Reading the interface of a minibinder against ribosomal protein S18-alanine N-acetyltransferase

The starting design was an 83-residue helical minibinder, modelled against bacterial ribosomal protein S18-alanine N-acetyltransferase. Every structure and binding outcome here came from computation, not experiment.

Target sequence: MRRRHVAEVLPIEHASYPRPWTAGVFHSEIEMMRRGERHYLIARDGNEIVGYGGVMFVVDDAHVTNIAVAARRQRQGIATRLLAELAWDAIDHGCVALTLEVRVSNTGAQALYREFGFVPAGVRKRYYENVEDAIVMWCNDLALPEYRDRLRELCPEVDR

Starting binder sequence: GKEEIFEKYVKMFKKFLDNVKDEISEEKRKEIFEEFVKRAEEHLKEMKEKGVSDEEFEEGIKQILKEFYVNKVLAALGRLPRA

Structure prediction before any mutation:
């Protein structure tokens, strides 16, 4: 993700999150990416941005911050590919684990994360908008060679 | 030793806070830093009393830093993770 992409990312952001990030927040996050503290990707279909996602690097963990796909493009493997690329980038960064928070109501995202080897590890009460709980999920196998085989099975089109 | 590990992680957390100086006030950054240092000192005292390994101490202080970054720094930025 670069600053020039933010204008096309914002419509997806506004459709995906009830409290969307501003353009200013995305620009700040892109600056943190230059310092190696963040990593944000875009998904394209031709010239069109159809999704995005990112991770935060905290010591040897990667925290998945967001994964969003345009509503018309959902259930076409875009989120799977974004998560696979972020997992490979976290491995390349030297991370030993991935972690995330996901809405208890978002059963589709939870199913995707379980396929990637995430397991529930806790609950954050009223994490979303002070009303909805988050499930905390962890994948602790990131450094294992077997996890690379899992990524290749889940998303063979990622060249790693 | 544990003291060297403690100093390493305190310095690392200070750098994380310095990197957001234009977005989080000096007053709030100082508050977050002091809370982290207090929690890390409590952990150091506890782990020395229990006689745990340096590796076990380090895993604990690393976890404290990660928790403070997400729950204090990202919260103050309005950027809590939302996968």
């Amino acid at each position: 993700m670069r600053r020039r992409h933010v204008a096309e990312v914002l419509p997806i952001e506004h459709a995906s999150y009830p409290r969307p990030w501003t353009a200013g927040v995305f620009h700040s996050e892109i600056e943190m990416m230059r310092r190696g503290e963040r990593h944000y990707l875009i998904a394209r279909d031709g010239n069109e941005i159809v999704g995005y996602g990112g991770v935060m690097f905290v010591v040897d963990d990667a925290h998945v911050t967001n994964i969003a796909v345009a509503a018309r493009r959902q259930r076409q493997g875009i989120a799977t590919r974004l998560l696979a690329e972020l997992a490979w980038d976290a491995i390349d960064h030297g991370c030993v684990a991935l972690t995330l928070e996901v809405r208890v109501s978002n059963t589709g995202a939870q199913a995707l994360y379980r396929e990637f080897g995430f397991v529930p590890a806790g609950v954050r009460k009223r994490y979303y908008e002070n009303v909805e709980d988050a499930i905390v999920m962890w994948c602790n196998d990131l450094a294992l060679p077997e996890y690379r085989d899992r990524l290749r099975e889940l998303c063979p089109e990622v060249d790693r | 030793g544990k003291e060297e590990i403690f100093e390493k992680y305190v310095k690392m957390f200070k750098k994380f806070l310095d990197n957001v100086k234009d977005e989080i006030s000096e007053e709030k950054r100082k508050e977050i830093f002091e809370e982290f240092v207090k929690r890390a000192e409590e952990h150091l005292k506890e782990m020395k009393e229990k006689g745990v390994s340096d590796e076990e101490f380090e895993e604990g202080i690393k976890q404290i830093l990660k928790e403070f970054y997400v729950n204090k720094v990202l919260a103050a930025l309005g950027r809590l993770p939302r996968a």

The binder's helix 3 lay against the target's strands, with K62 and K66 forming salt bridges to the acidic patch at target D60 and D61. Binder N19, in helix 1, hydrogen bonded to target R35 and E37. The binder's C-terminal loop, R79 to A83, formed a tail that ran from target E29, past W21 and Y17, to backbone hydrogen bonds with target T65 and E101. Each step made one mutation in the running best, initially this design.

1. When introduced into this binder, P to I at position 81 improved predicted binding. In the tail, proline had rested against target M56 and made a backbone hydrogen bond to target Y127. Isoleucine kept that bond, added one to target Y128, and traded M56 for target H63, T65, L100 and E101. A branched hydrophobic side chain, free of proline's backbone restraint, probably seated the tail better. Elsewhere, binder V20 and L77 gained contact with target M32, though binder A83 lost a hydrogen bond to target Y113. The mutation was kept.

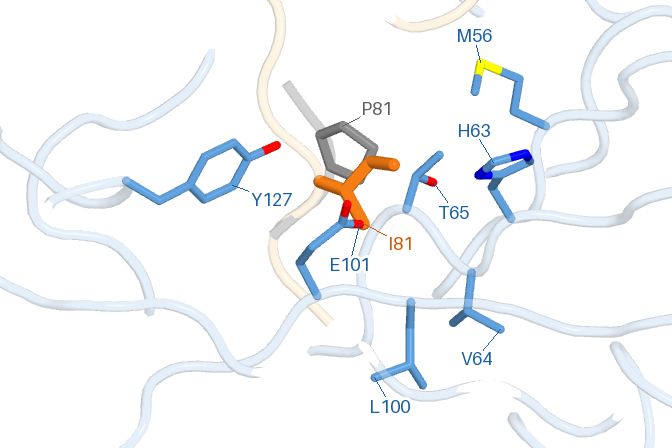
P to I at position 81, with the old side chain gray, the new one orange, and target residues including M56, T65, L100 and Y127 blue. Only one of the repeated predictions is pictured each time, with dashes for its possible hydrogen bonds; the text follows the consensus of the predictions, so the two can differ.

2. L to F at position 77 likely made the binder looser than the running best. Leucine, in helix 3, had leaned on target M32, whereas phenylalanine lost that contact and only grazed target R38. Binder R79 also lost its hydrogen bond to target S28. Both side chains are hydrophobic, so shape seemed to matter here. Leucine stayed.

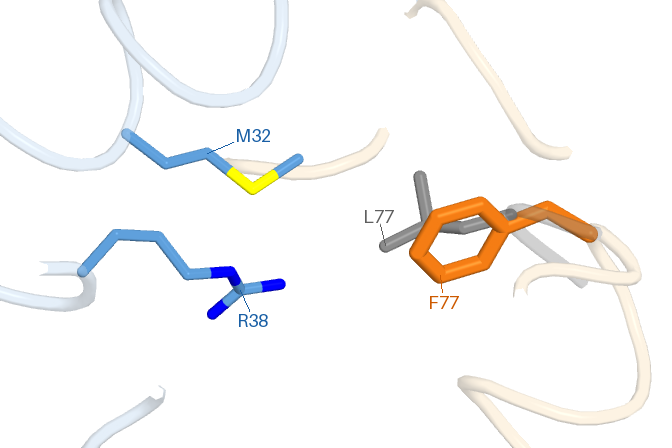
L to F at position 77, beside target M32 and R38.

3. The binder bearing R to F at position 82 was predicted to underperform the running best by a wide margin. This tail arginine had formed a salt bridge with target E13, lain against target Y17 and W21, and paired its backbone with that of target T65. Phenylalanine gave no reliable placement, so its contacts could not be read. Losing a cation suited to both an acid and aromatic rings was a plausible cost. The mutation was dropped.

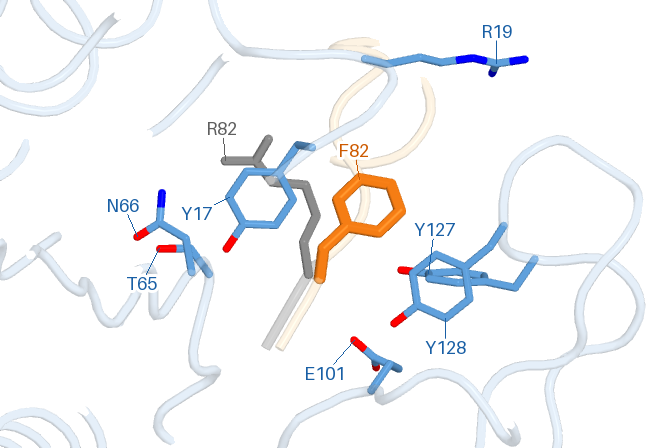
R to F at position 82, with target Y17, T65, E101 and Y127.

4. For A to W at position 83, predicted affinity went sharply down. The terminal alanine had nestled among target V64, L100 and Y113, with a backbone hydrogen bond to target E101. The tryptophan variant could not be positioned with confidence. The site was presumably too small for an indole ring, and alanine was retained.

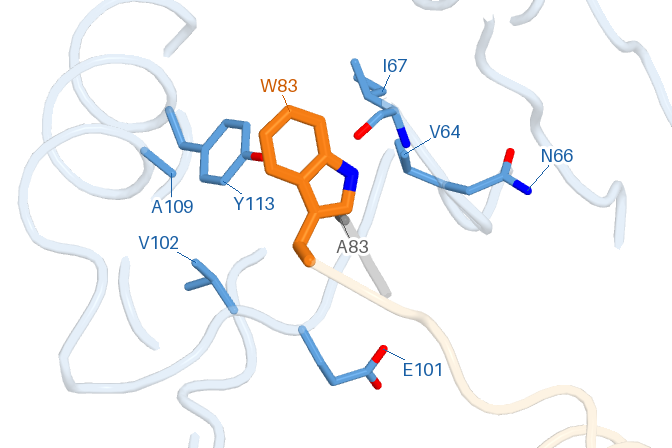
A to W at position 83, with target V64, E101, V102 and Y113.

5. R to A at position 79 was computed to be strongly unfavorable. At the start of the tail, arginine had touched target V25, hydrogen bonded to S28 and formed a salt bridge with E29. Alanine held no lasting contact, and binder L77, L80 and I81 each lost an interaction too. This suggested that the arginine helped anchor its neighbors. It stayed.

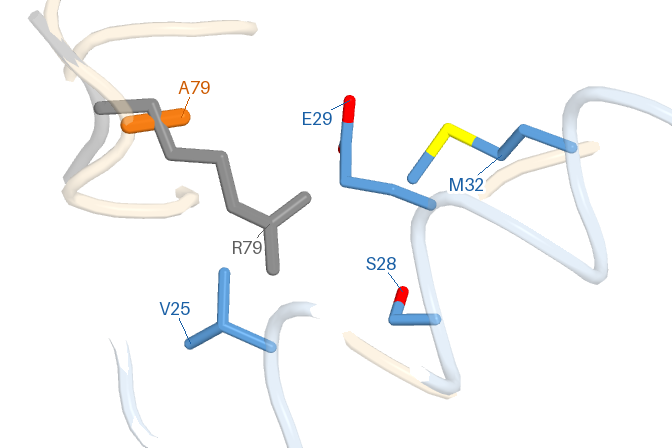
R to A at position 79, facing target V25, S28, E29 and M32.

6. The predicted verdict on K to R at position 66 was destabilizing for binding. From helix 3, lysine had bridged both target D60 and D61 while lying along V58 and V59. Arginine kept only the D61 bridge and turned toward target H63 and W138, while binder V20 and L77 came away from target M32. The charge was unchanged, so lysine's slimmer shape probably fitted better. Lysine remained.

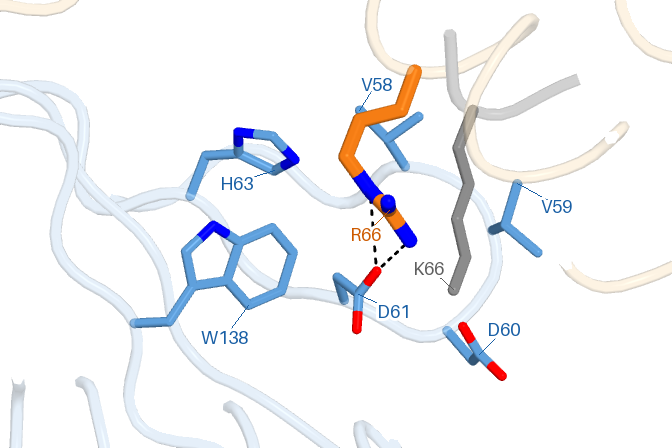
K to R at position 66, near target D60, D61, H63 and W138.

7. Introducing L to E at position 77 severely impaired predicted binding. Leucine's hydrophobic contact with target M32 gave way to a carboxylate close to target E29, the acid that paired with binder R79. Repulsion on top of lost packing could explain why this cost more than phenylalanine had. The mutation was discarded.

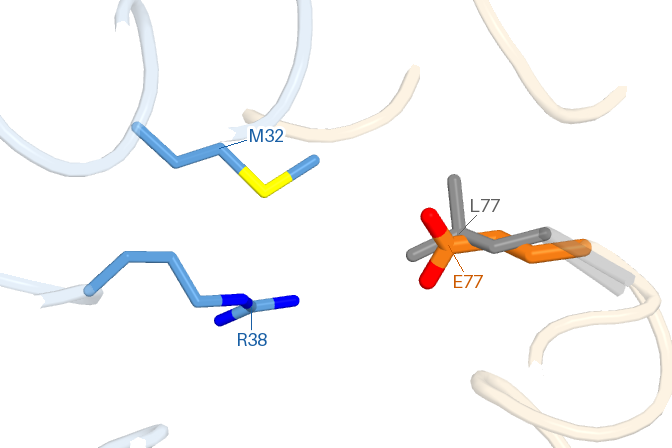
L to E at position 77, with target M32 and R38.

8. E to H at position 23 likely left the binder neither tighter nor looser than the running best. Glutamate, in a binder loop, had hydrogen bonded to target S28 and touched M32. Histidine kept the S28 bond without the M32 contact. A serine hydroxyl can partner either side chain, so the negative charge appeared dispensable. With no gain, glutamate stayed.

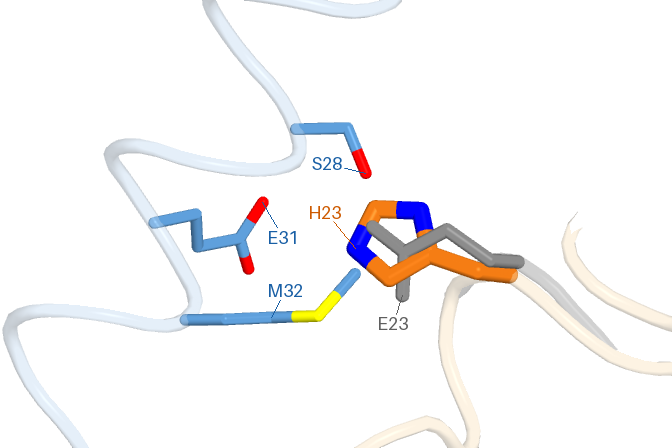
E to H at position 23, beside target S28, E31 and M32.

9. The binder bearing F to A at position 16 performed much like the running best in the prediction. The helix 1 phenylalanine had rested against target E37, which alanine hardly reached. An aromatic ring against an acidic side chain apparently contributed little. The mutation was not carried forward.

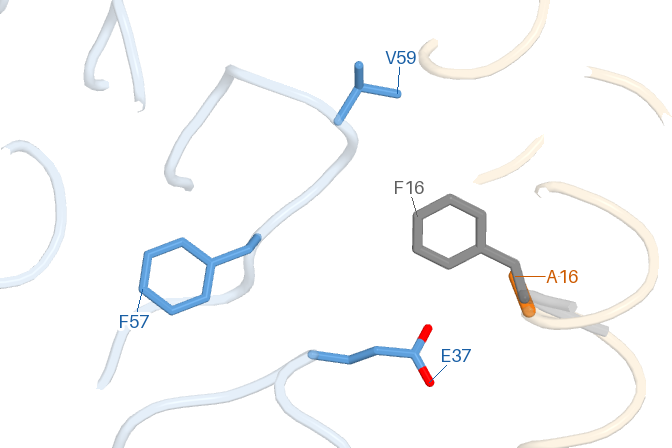
F to A at position 16, near target E37, F57 and V59.

10. With A to E at position 83, expected affinity fell steeply. Glutamate touched target V102, giving up alanine's place among target V64, L100 and Y113 and its backbone bond to target E101. Binder I81 also lost its hold on target L100 and Y128. As with tryptophan, a larger side chain seemed not to fit, and a charge in this mostly hydrophobic site probably added to the cost. Alanine stayed.

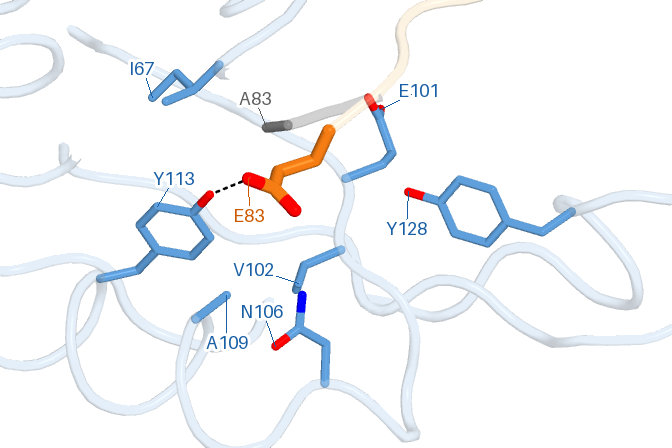
A to E at position 83, with target E101, V102, Y113 and Y128.

11. R to K at position 82 came out as strongly unfavorable for modelled binding. Lysine preserved the salt bridge to target E13, the packing against Y17 and W21, and the backbone pairing with T65. It lost the backbone hydrogen bond to target Y17 and bonded to the backbone of target R19. Meanwhile, binder I81 lost target H63 and L100, and binder A83 lost its backbone bond to target E101. Arginine's particular geometry therefore seemed to keep the tail aligned, and it was retained.

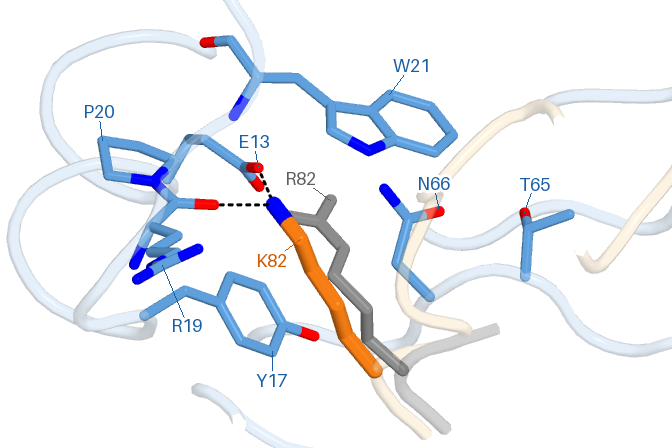
R to K at position 82, among target E13, Y17, R19, W21 and T65.

12. The computed verdict on R to W at position 82 was heavily destabilizing for binding. The binder shifted, and arginine's links to target E13, W21 and T65 disappeared. Tryptophan only brushed target Y17, I67, E101, V102 and Y128. Aromatic bulk apparently could not stand in for a long, charged side chain. The mutation was rejected.

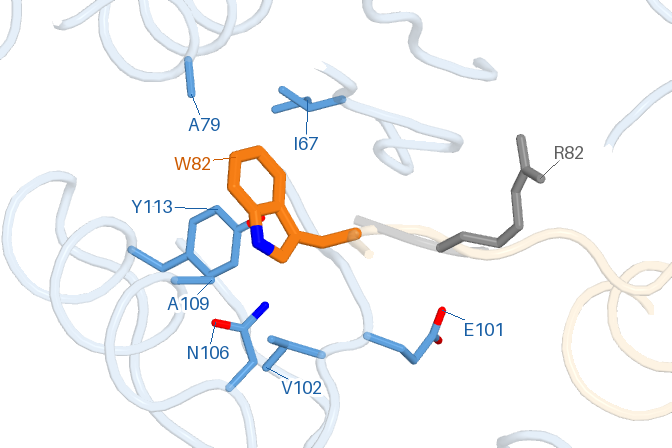
R to W at position 82, with target I67, E101, V102 and Y113.

13. When introduced into the running best, R to V at position 82 greatly impaired predicted binding. No dependable bound arrangement emerged, leaving no new contacts to compare. Valine is short and uncharged, so it presumably could neither pair with target E13 nor span target Y17 and W21 as arginine had. Arginine stayed.

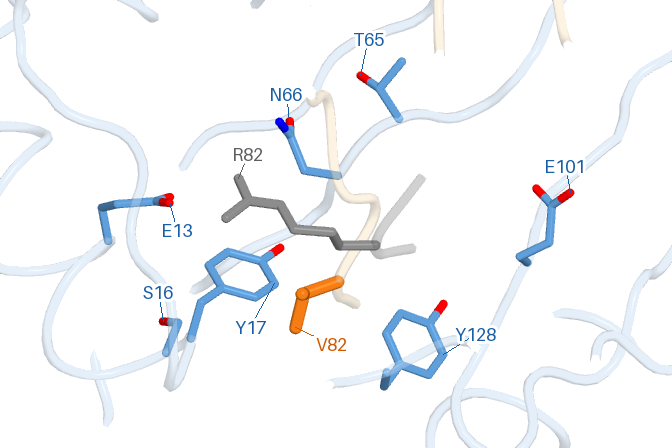
R to V at position 82, laid onto the earlier design's pose near target E13, Y17 and T65.

14. K to W at position 62 likely made a far looser binder than the running best. This helix 3 lysine had lain against target V59 and formed a salt bridge with D60. The variant's placement was too uncertain to interpret, but a bulky neutral ring could not have supplied that charge pairing. Lysine was kept.

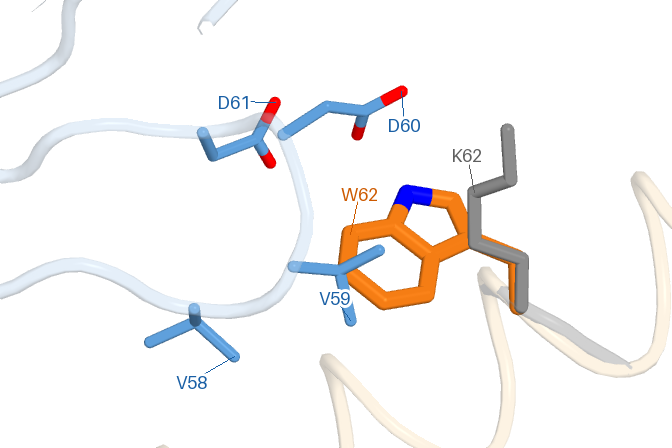
K to W at position 62, laid onto the earlier design's pose beside target V58, V59, D60 and D61.

15. The binder bearing V to A at position 20 was predicted to outperform the running best. Valine, in helix 1, had pressed against target M32, which alanine only skimmed. Binder R79 regained a contact with target W21 that had been lost in step 1, but that had also happened in several poorer variants, so the contacts did not really explain the gain. The smaller side chain may have eased crowding. This variant became the running best.

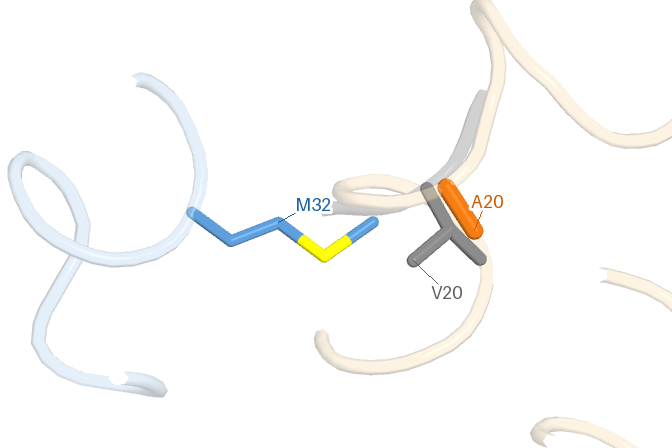
V to A at position 20, next to target M32.

16. For V to F at position 70, predicted affinity went up. Valine, in helix 3, had scarcely reached target H63 and R124. Phenylalanine settled against target E101, R124 and Y127, although binder I81 lost contact with target H63. The ring probably filled space that valine had left open, and arginine and tyrosine both offer flat faces that suit an aromatic partner. The mutation was carried forward.

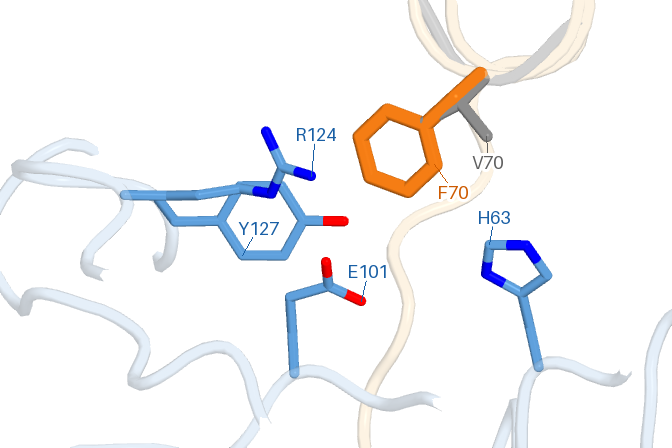
V to F at position 70, with target H63, E101, R124 and Y127.

17. R to Q at position 79 was unfavorable for predicted binding. Glutamine stayed against target W21 and hydrogen bonded to it, but lost arginine's interactions with target V25, S28 and E29. That remaining foothold may explain why it cost less than alanine had, while the missing salt bridge likely contributed to both losses. Arginine remained.

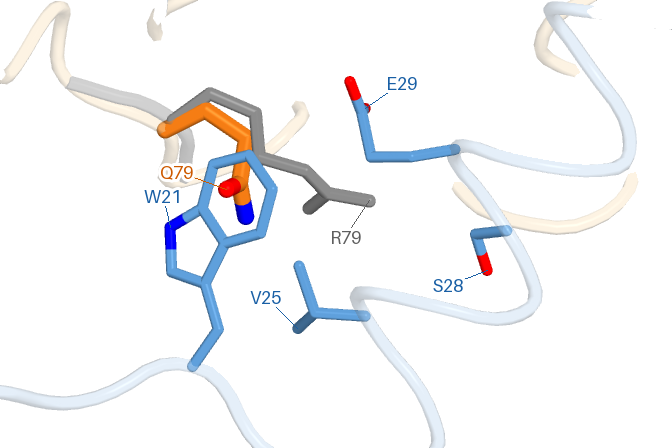
R to Q at position 79, near target W21, V25, S28 and E29.

The best design overall came from step 16 and carried P to I at position 81, V to A at position 20 and V to F at position 70. It was predicted to bind far better than the starting design, with a confidently modelled interface.

Final binder sequence: GKEEIFEKYVKMFKKFLDNAKDEISEEKRKEIFEEFVKRAEEHLKEMKEKGVSDEEFEEGIKQILKEFYFNKVLAALGRLIRA

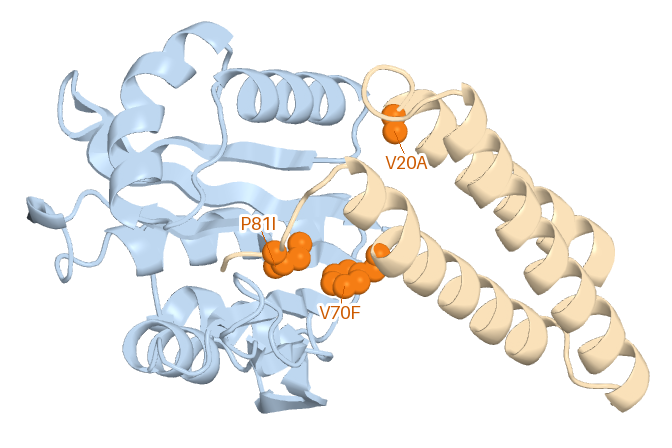
The whole final complex, with the target pale blue, the binder pale orange, and side chains that differ from the start as orange spheres.

Against this target, the predictions favored a closely fitted binder tail. That meant arginine at 79 for target S28 and E29, isoleucine at 81 against target T65 and L100, arginine at 82 for target E13, Y17 and W21, and a small alanine at 83. Along binder helix 3, they favored lysines at 62 and 66 for the target's D60 and D61 patch, phenylalanine at 70 against target R124 and Y127, and leucine at 77 on target M32. Alanine was preferred to valine at binder position 20, while positions 16 and 23 each tolerated the one substitution tried.

The predictions argued against bulk or negative charge at binder position 83, an acid or an aromatic ring at 77, and removing the positive charge at 62, 79 or 82. Even exchanging lysine and arginine cost predicted binding at 66 and 82, so this target's acidic sites appeared to need a matching shape as well as a complementary charge.